Engineer: The target is a heavy-metal-associated domain-containing protein from Actinomycetes, possibly just one domain of it. The site spans an acidic helical face and a neighboring strand.

Target sequence: MTTTSVTVQGMTCGHCVASVTEELSEIAGVRAVDVVLETGAVTITSDAPLDPADVESAVTEAGYALA

Starting nanobody: QVKLEESGGGSVQTGGSLRLTCAASGRTDFIIRMGWFRQAPGKEREFVSGIRWHRPSGGYADSVKGRFTISRDNAKNTVDLQMNSLKPEDTAIYYCAARVLEEESGHFTLRYYWGQGTQVTVSS

Predicted complex (target, then binder):
Amino acid sequence: MTTTSVTVQGMTCGHCVASVTEELSEIAGVRAVDVVLETGAVTITSDAPLDPADVESAVTEAGYALA
Amino acid sequence: QVKLEESGGGSVQTGGSLRLTCAASGRTDFIIRMGWFRQAPGKEREFVSGIRWHRPSGGYADSVKGRFTISRDNAKNTVDLQMNSLKPEDTAIYYCAARVLEEESGHFTLRYYWGQGTQVTVSS
């Protein structure tokens, strides 16, 4: 199990978090996603280290940006 | 907490149809995805079909494409799997699965829930 931490800009409500989480959870091997809405902090737990490009693509697909 | 209850399983002949329903109850404010997995005797649990809650689109395993249709009802928090043209190879225990985002004071955690399973048996 590996942990990846990123900060996501632009999330303002629970529905924003749900959209980001939906896209992140589609990445193969993702087992958990934890988000702190106030700060935009996102912690992703996965079977193996995630490709940073996959994380960025998921966040962008949801309509947001990495800090 | 979320509970998932499956219904609609049973026995049918080859070529028959069944409709499975899964109802989610409890803390269901942020369902992310619901779907179905199956496990045949002596095999590993495998994906069958899933539907995204926010950007609704159905996904299917290759073995069931064109025969199975997944749909959701937001008002009832249910997902249905219409299974047509059933084959003996479709015999398995079918499990409902849900990905649900749970919120506590601005902290959101993705949780995974499983139903107890419903038996589907397809005979020759």
């Amino acid at each position: 199990m590996t942990t990846t931490s990123v900060t996501v800009q632009g999330m303002t409500c629970g529905h924003c978090v749900a959209s980001v989480t939906e896209e992140l959870s589609e990445i193969a091997g993702v087992r958990a996603v934890d988000v702190v809405l106030e700060t935009g902090a996102v912690t992703i737990t996965s079977d193996a280290p995630l490709d940073p490009a996959d994380v960025e693509s998921a966040v962008t697909e949801a309509g947001y940006a990495l800090a | 907490q979320v509970k998932l209850e499956e219904s609609g399983g049973g026995s049918v002949q080859t070529g028959g149809s069944l409709r499975l329903t899964c109802a989610a109850s409890g803390r269901t404010d942020f369902i992310i995805r619901m779907g179905w997995f199956r496990q045949a005797p002596g095999k590993e649990r495998e994906f069958v079909s899933g539907i995204r809650w926010h950007r609704p689109s159905g996904g299917y395993a290759d073995s069931v494409k064109g025969r199975f249709t997944i749909s959701r009802d937001n008002a009832k928090n249910t997902v249905d799997l219409q299974m047509n043209s059933l084959k003996p190879e479709d015999t398995a225990i079918y499990y409902c699965a849900a990905r649900v985002l749970e919120e506590e004071s601005g902290h959101f955690t993705l949780r995974y829930y499983w139903g107890q399973g419903t038996q589907v048996t397809v005979s020759s």

Analyst: The structures and binding effects here, however plausible, are predicted rather than measured. Numbering is sequential along each chain, not an antibody scheme.

Engineer: The first mutant is F30S/R52Y/H107P. The binder's F30, in CDR1, rests on target G14 and H15; R52, in CDR2, forms salt bridges with target E22 and E23; and H107, in CDR3, touches target V36. Does this strengthen or weaken the complex?

Analyst: It weakens the predicted complex greatly, leaving no reliable pose. Lost packing, lost charge or a proline-constrained backbone could each be responsible.

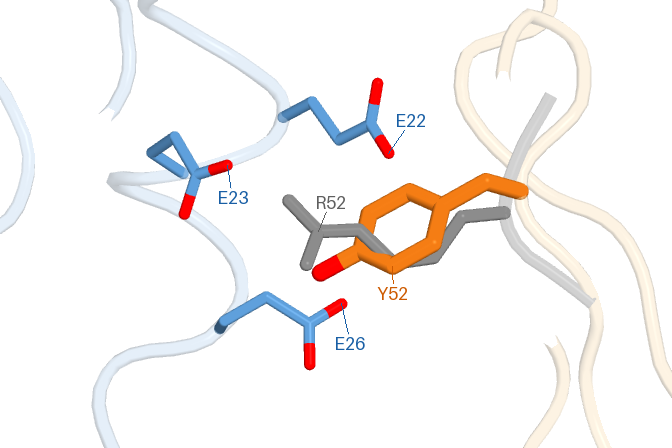
R52Y beside target E22, E23 and E26, with the old side chain gray, the new one orange and target residues blue. Here and below, any dashes link polar atoms that lie close in one sampled model; a bond that most other predictions lack is treated as absent in the text.

Engineer: Binder H54 grazes target A18 and E22, R55 pairs with target E23 and E61, and L110 sits against target T21 and V33. In what direction, if any, would H54Y/R55Y/L110I move binding?

Analyst: Sharply downward in the prediction, with no dependable placement. Removing a positive charge from two glutamates is a plausible cause, though no edit is isolated.

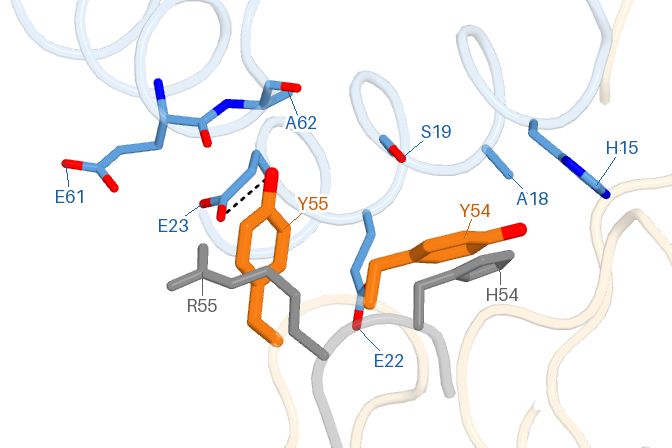
R55Y and H54Y near target A18, E22, E23 and E61.

Engineer: In CDR3, E103 has no steady contact, L110 also bonds to target V33 backbone to backbone, and Y112 brushes target V30 and R31. Should E103F/L110E/Y112G be avoided?

Analyst: Yes, predicted binding drops. E110 keeps target T21 but loses V33, while F103 and G112 hold nothing steadily. Despite gains elsewhere, binder R99 loses its bonds to target S25 and E26. Glutamate probably suits leucine's nonpolar seat poorly.

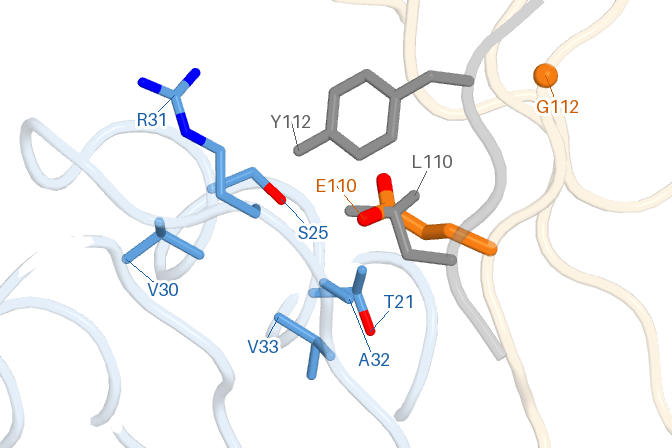
L110E and Y112G near target T21, V30, R31 and V33.

Engineer: Binder I32 lies on target A18 and E22, R55 holds its two glutamates, and Y112 skims the site's edge. Tell me whether I32K/R55N/Y112I affects binding.

Analyst: It seems to: modelled binding weakens greatly, and no trustworthy pose emerges. Asparagine cannot replace the salt bridges, and lysine may fit badly where isoleucine packed.

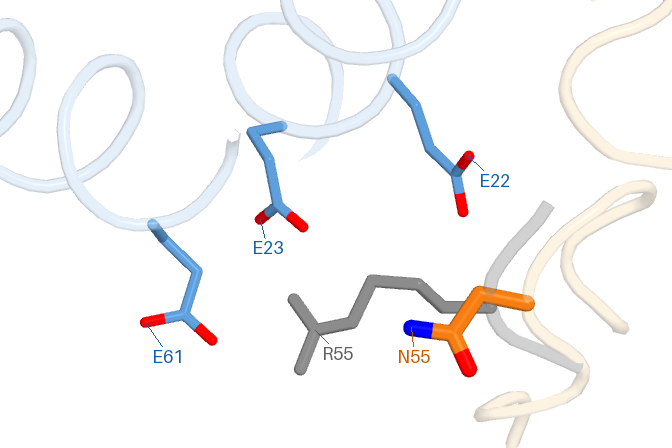
R55N with target E22, E23 and E61.

Engineer: Binder R33 forms a salt bridge with target E26, and H107 touches target V36. Does R33Y/H107M strengthen or weaken the complex?

Analyst: It is predicted to weaken it. M107 still covers V36, but Y33 hardly reaches E26, and binder R99 and L110 each lose some contact. The missing salt bridge is the likelier cause.

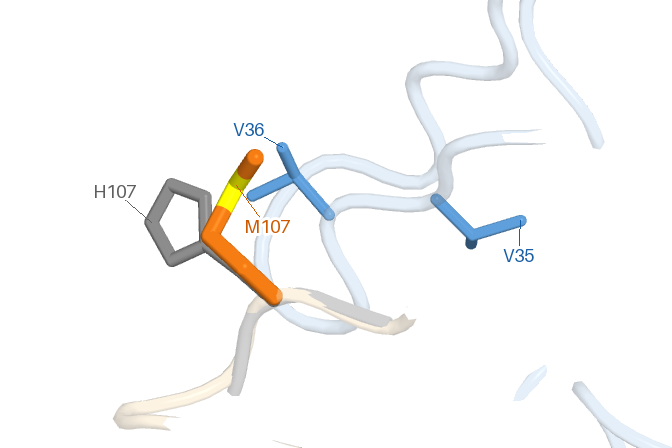
H107M beside target V35 and V36.

Engineer: Binder F30 covers target G14 and H15. F108 nestles against target G14, V17 and L37, with a backbone bond to V35. Which way, if any, would F30Y/F108Y move binding?

Analyst: Neither way; predicted binding stays about level, so the starting design remains the base. Y30 adds target A18, and Y108 keeps the same partners. Both sites apparently have room for a hydroxyl.

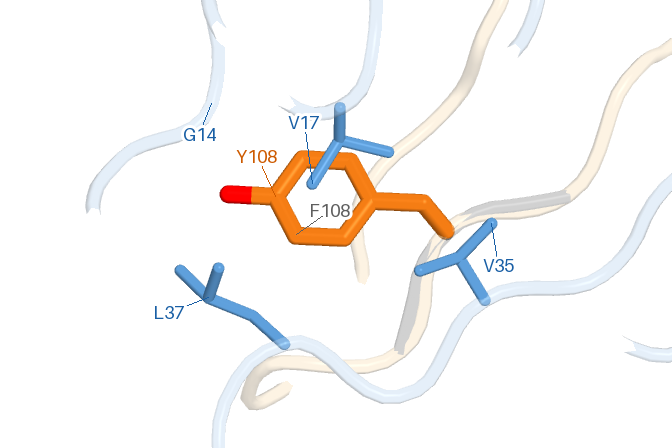
F108Y among target G14, V17, V35 and L37.

Engineer: I32L/R33K/F108Y repeats that ring edit and changes the binder residues touching target A18, E22 and E26. Should it be avoided?

Analyst: No, it boosts predicted binding and becomes the best design so far, with all three edits carried forward. L32 adds target T21, K33 keeps the E26 bridge, and Y108 preserves its contacts. Leucine may fit the helix better, but its effect is not isolated.

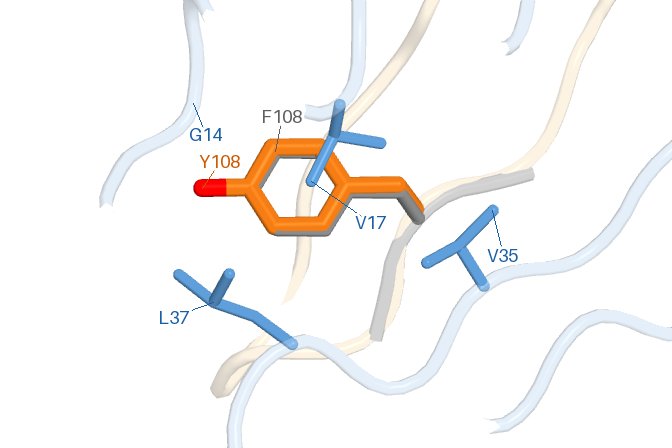
F108Y against target G14, V17, V35 and L37.

Engineer: Binder H54 now just grazes target E22, L101 lies on target V17, A18 and T21, and Y108 occupies the adjacent patch. Tell me whether H54K/L101W/Y108I affects binding.

Analyst: It seems to: computed binding falls steeply, with no settled pose. Tryptophan may crowd the helix, and isoleucine may not fill the ring's place.

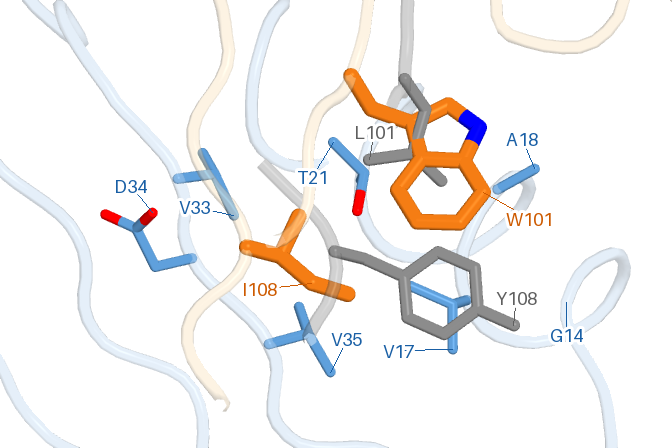
Y108I and L101W near target G14, V17, A18 and T21.

Engineer: Binder F30 still rests on target G14 and H15, with H54 only just reaching target E22. Does F30Y/H54I strengthen or weaken the complex?

Analyst: It strengthens the modelled complex, and both edits join the best design so far. Y30 adds target A18. I54 fits against target A18, S19 and E22, with a backbone hydrogen bond to E22. Binder W53 gains a similar bond, and Y112 settles on target R31. Since F30Y made little difference alongside F108Y, isoleucine's closer packing is the likelier contributor.

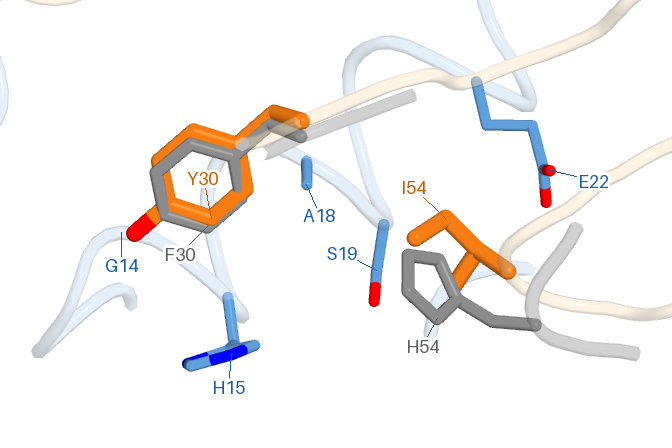
H54I and F30Y with target G14, H15, A18, S19 and E22.

Engineer: Binder Y30, I54 and L101 all meet the target helix around A18. In what direction, if any, would Y30S/I54Q/L101Y move binding?

Analyst: Far downward, by prediction, and the placement becomes uncertain. Serine and glutamine probably give up nonpolar packing, while tyrosine may be too bulky at 101.

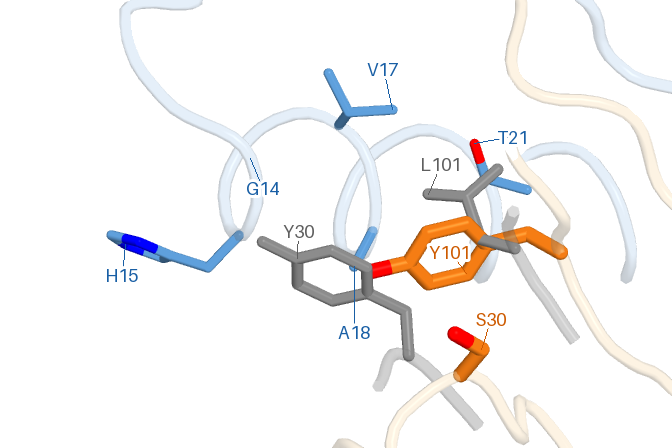
L101Y and Y30S near target G14, H15, V17, A18 and T21.

Engineer: Binder R52 and R55 together bridge to target E22, E23 and E61, while Y108 covers target V17 and L37. Should R52F/R55F/Y108S be avoided?

Analyst: Yes, expected binding drops heavily. There is no reliable pose to inspect, but phenylalanines cannot balance the acidic patch, and serine offers little packing surface.

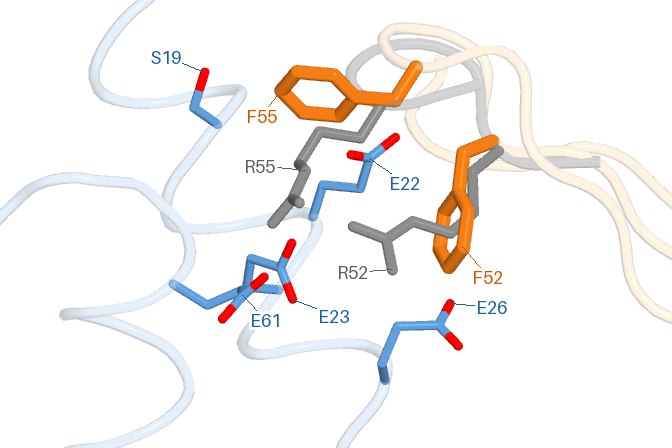
R55F and R52F facing target E22, E23, E26 and E61.

Engineer: R55E/Y108R/Y112M changes two of those positions again, plus Y112, which touches target R31 and bonds to the V30 backbone. Tell me whether it affects binding.

Analyst: It seems to: predicted binding is far weaker, with no convincing arrangement. Target E23 and E61 probably repel the new glutamate, and R108 would put charge on a nonpolar patch.

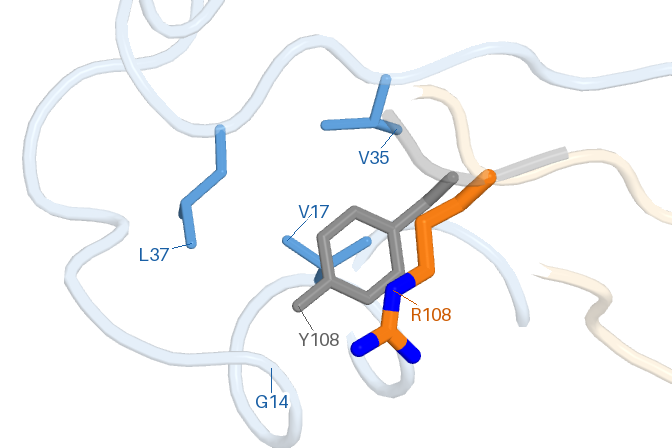
Y108R with target G14, V17, V35 and L37.

Engineer: Binder R52 pairs with target E22 and E23, L110 contacts target T21 and V33, and Y112 holds target V30 and R31. Does R52Y/L110V/Y112Q strengthen or weaken the complex?

Analyst: It weakens it severely in the prediction, leaving the pose unresolved. Lost charge and valine's shorter reach are both plausible reasons.

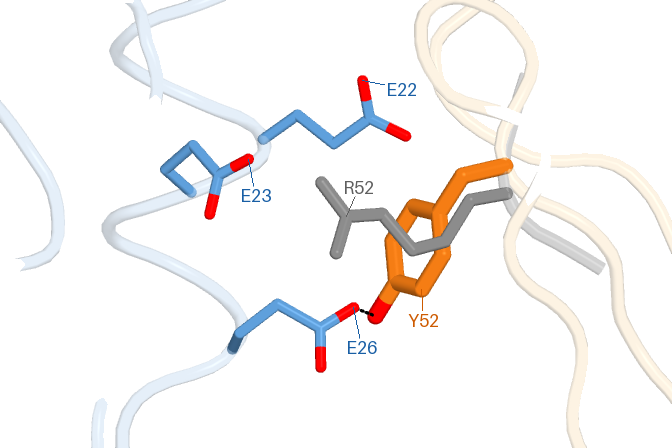
R52Y near target E22, E23 and E26.

Engineer: R52Y/I54M changes that same arginine and the isoleucine on target A18, S19 and E22. Which way, if any, would binding move?

Analyst: Steeply downward, as computed. Y52 hydrogen-bonds to target E26 but loses the salt bridges, and M54 only skims the helix. Binder W53 and R55 lose their backbone bonds to target E22, although R55 gains a salt bridge there. CDR2 seems to loosen, and either edit could contribute.

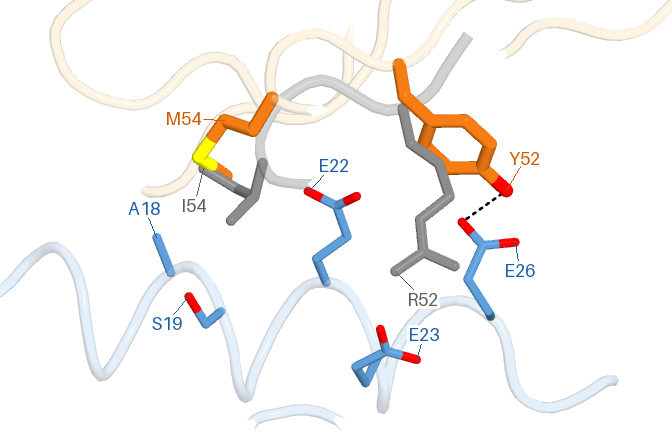
R52Y and I54M with target A18, S19, E22, E23 and E26.

Engineer: Binder K33 pairs with target E26, Y108 covers target V17 and L37, and Y112 meets target V30 and R31. Should K33A/Y108F/Y112G be avoided?

Analyst: Yes, modelled binding drops a long way. F108 keeps the ring's contacts, but A33 and G112 have no steady partners, and binder L110 loses its packing against target V33. The two truncations are the likely cause.

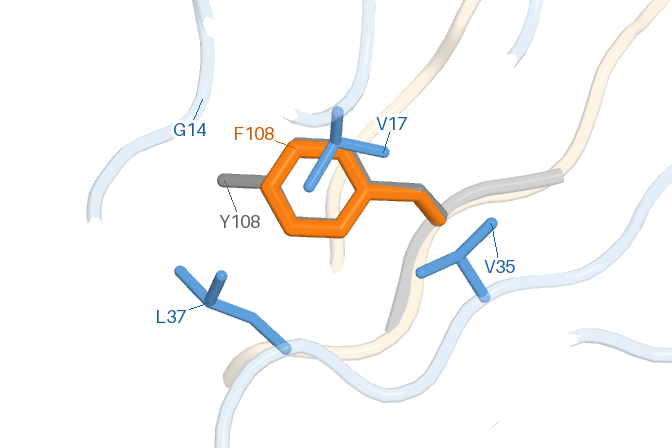
Y108F beside target G14, V17, V35 and L37.

Engineer: Binder R55 bridges target E23 and E61, and H107 leans on target V36. Tell me whether R55K/H107R affects binding.

Analyst: It doesn't appear to in the prediction, so neither edit is kept. K55 retains both salt bridges while losing the other E61 contacts, and R107 still touches V36. Charge seems to matter more than exact shape at 55.

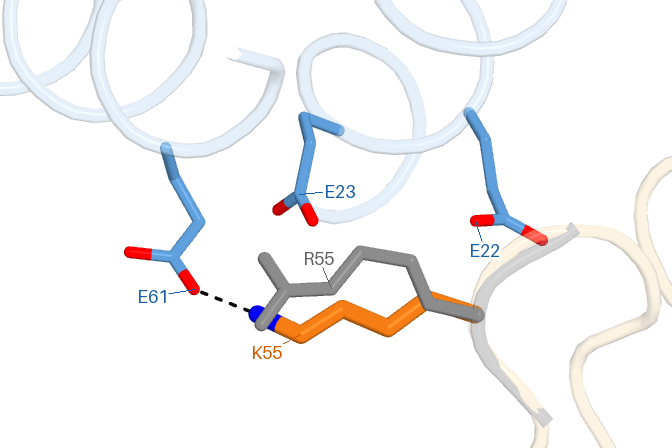
R55K with target E22, E23 and E61.

Engineer: Which design is best overall?

Analyst: The one carrying F30Y/I32L/R33K/H54I/F108Y. It is predicted to bind far better than the start, with a confidently modelled interface.

Final sequence: QVKLEESGGGSVQTGGSLRLTCAASGRTDYILKMGWFRQAPGKEREFVSGIRWIRPSGGYADSVKGRFTISRDNAKNTVDLQMNSLKPEDTAIYYCAARVLEEESGHYTLRYYWGQGTQVTVSS

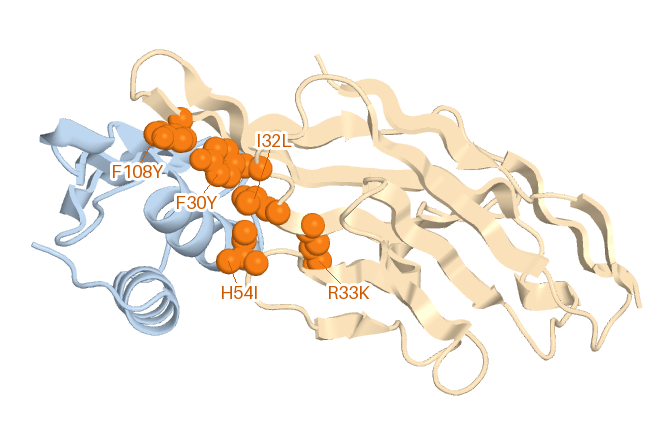
The final complex, with the target pale blue, the binder pale orange and side chains changed from the start as orange spheres.

Engineer: What does this target want from a binder?

Analyst: The predictions favor positive charge facing target E22, E23, E26 and E61: lysine or arginine at binder 33 and 55, and arginine at 52 and the unedited 99. They favor aliphatic packing on the helix from binder L32, I54, L101 and L110, with aromatic rings at 30, 108 and 112. Binder G106, Y108 and L110 pair their backbones with target L37, V35 and V33, while binder 107 seems to accept histidine or arginine.

They disfavor removing or reversing those charges, stripping the rings, enlarging 101 or replacing the leucine at 110. Because the edits came in groups, these position-by-position preferences are inferences.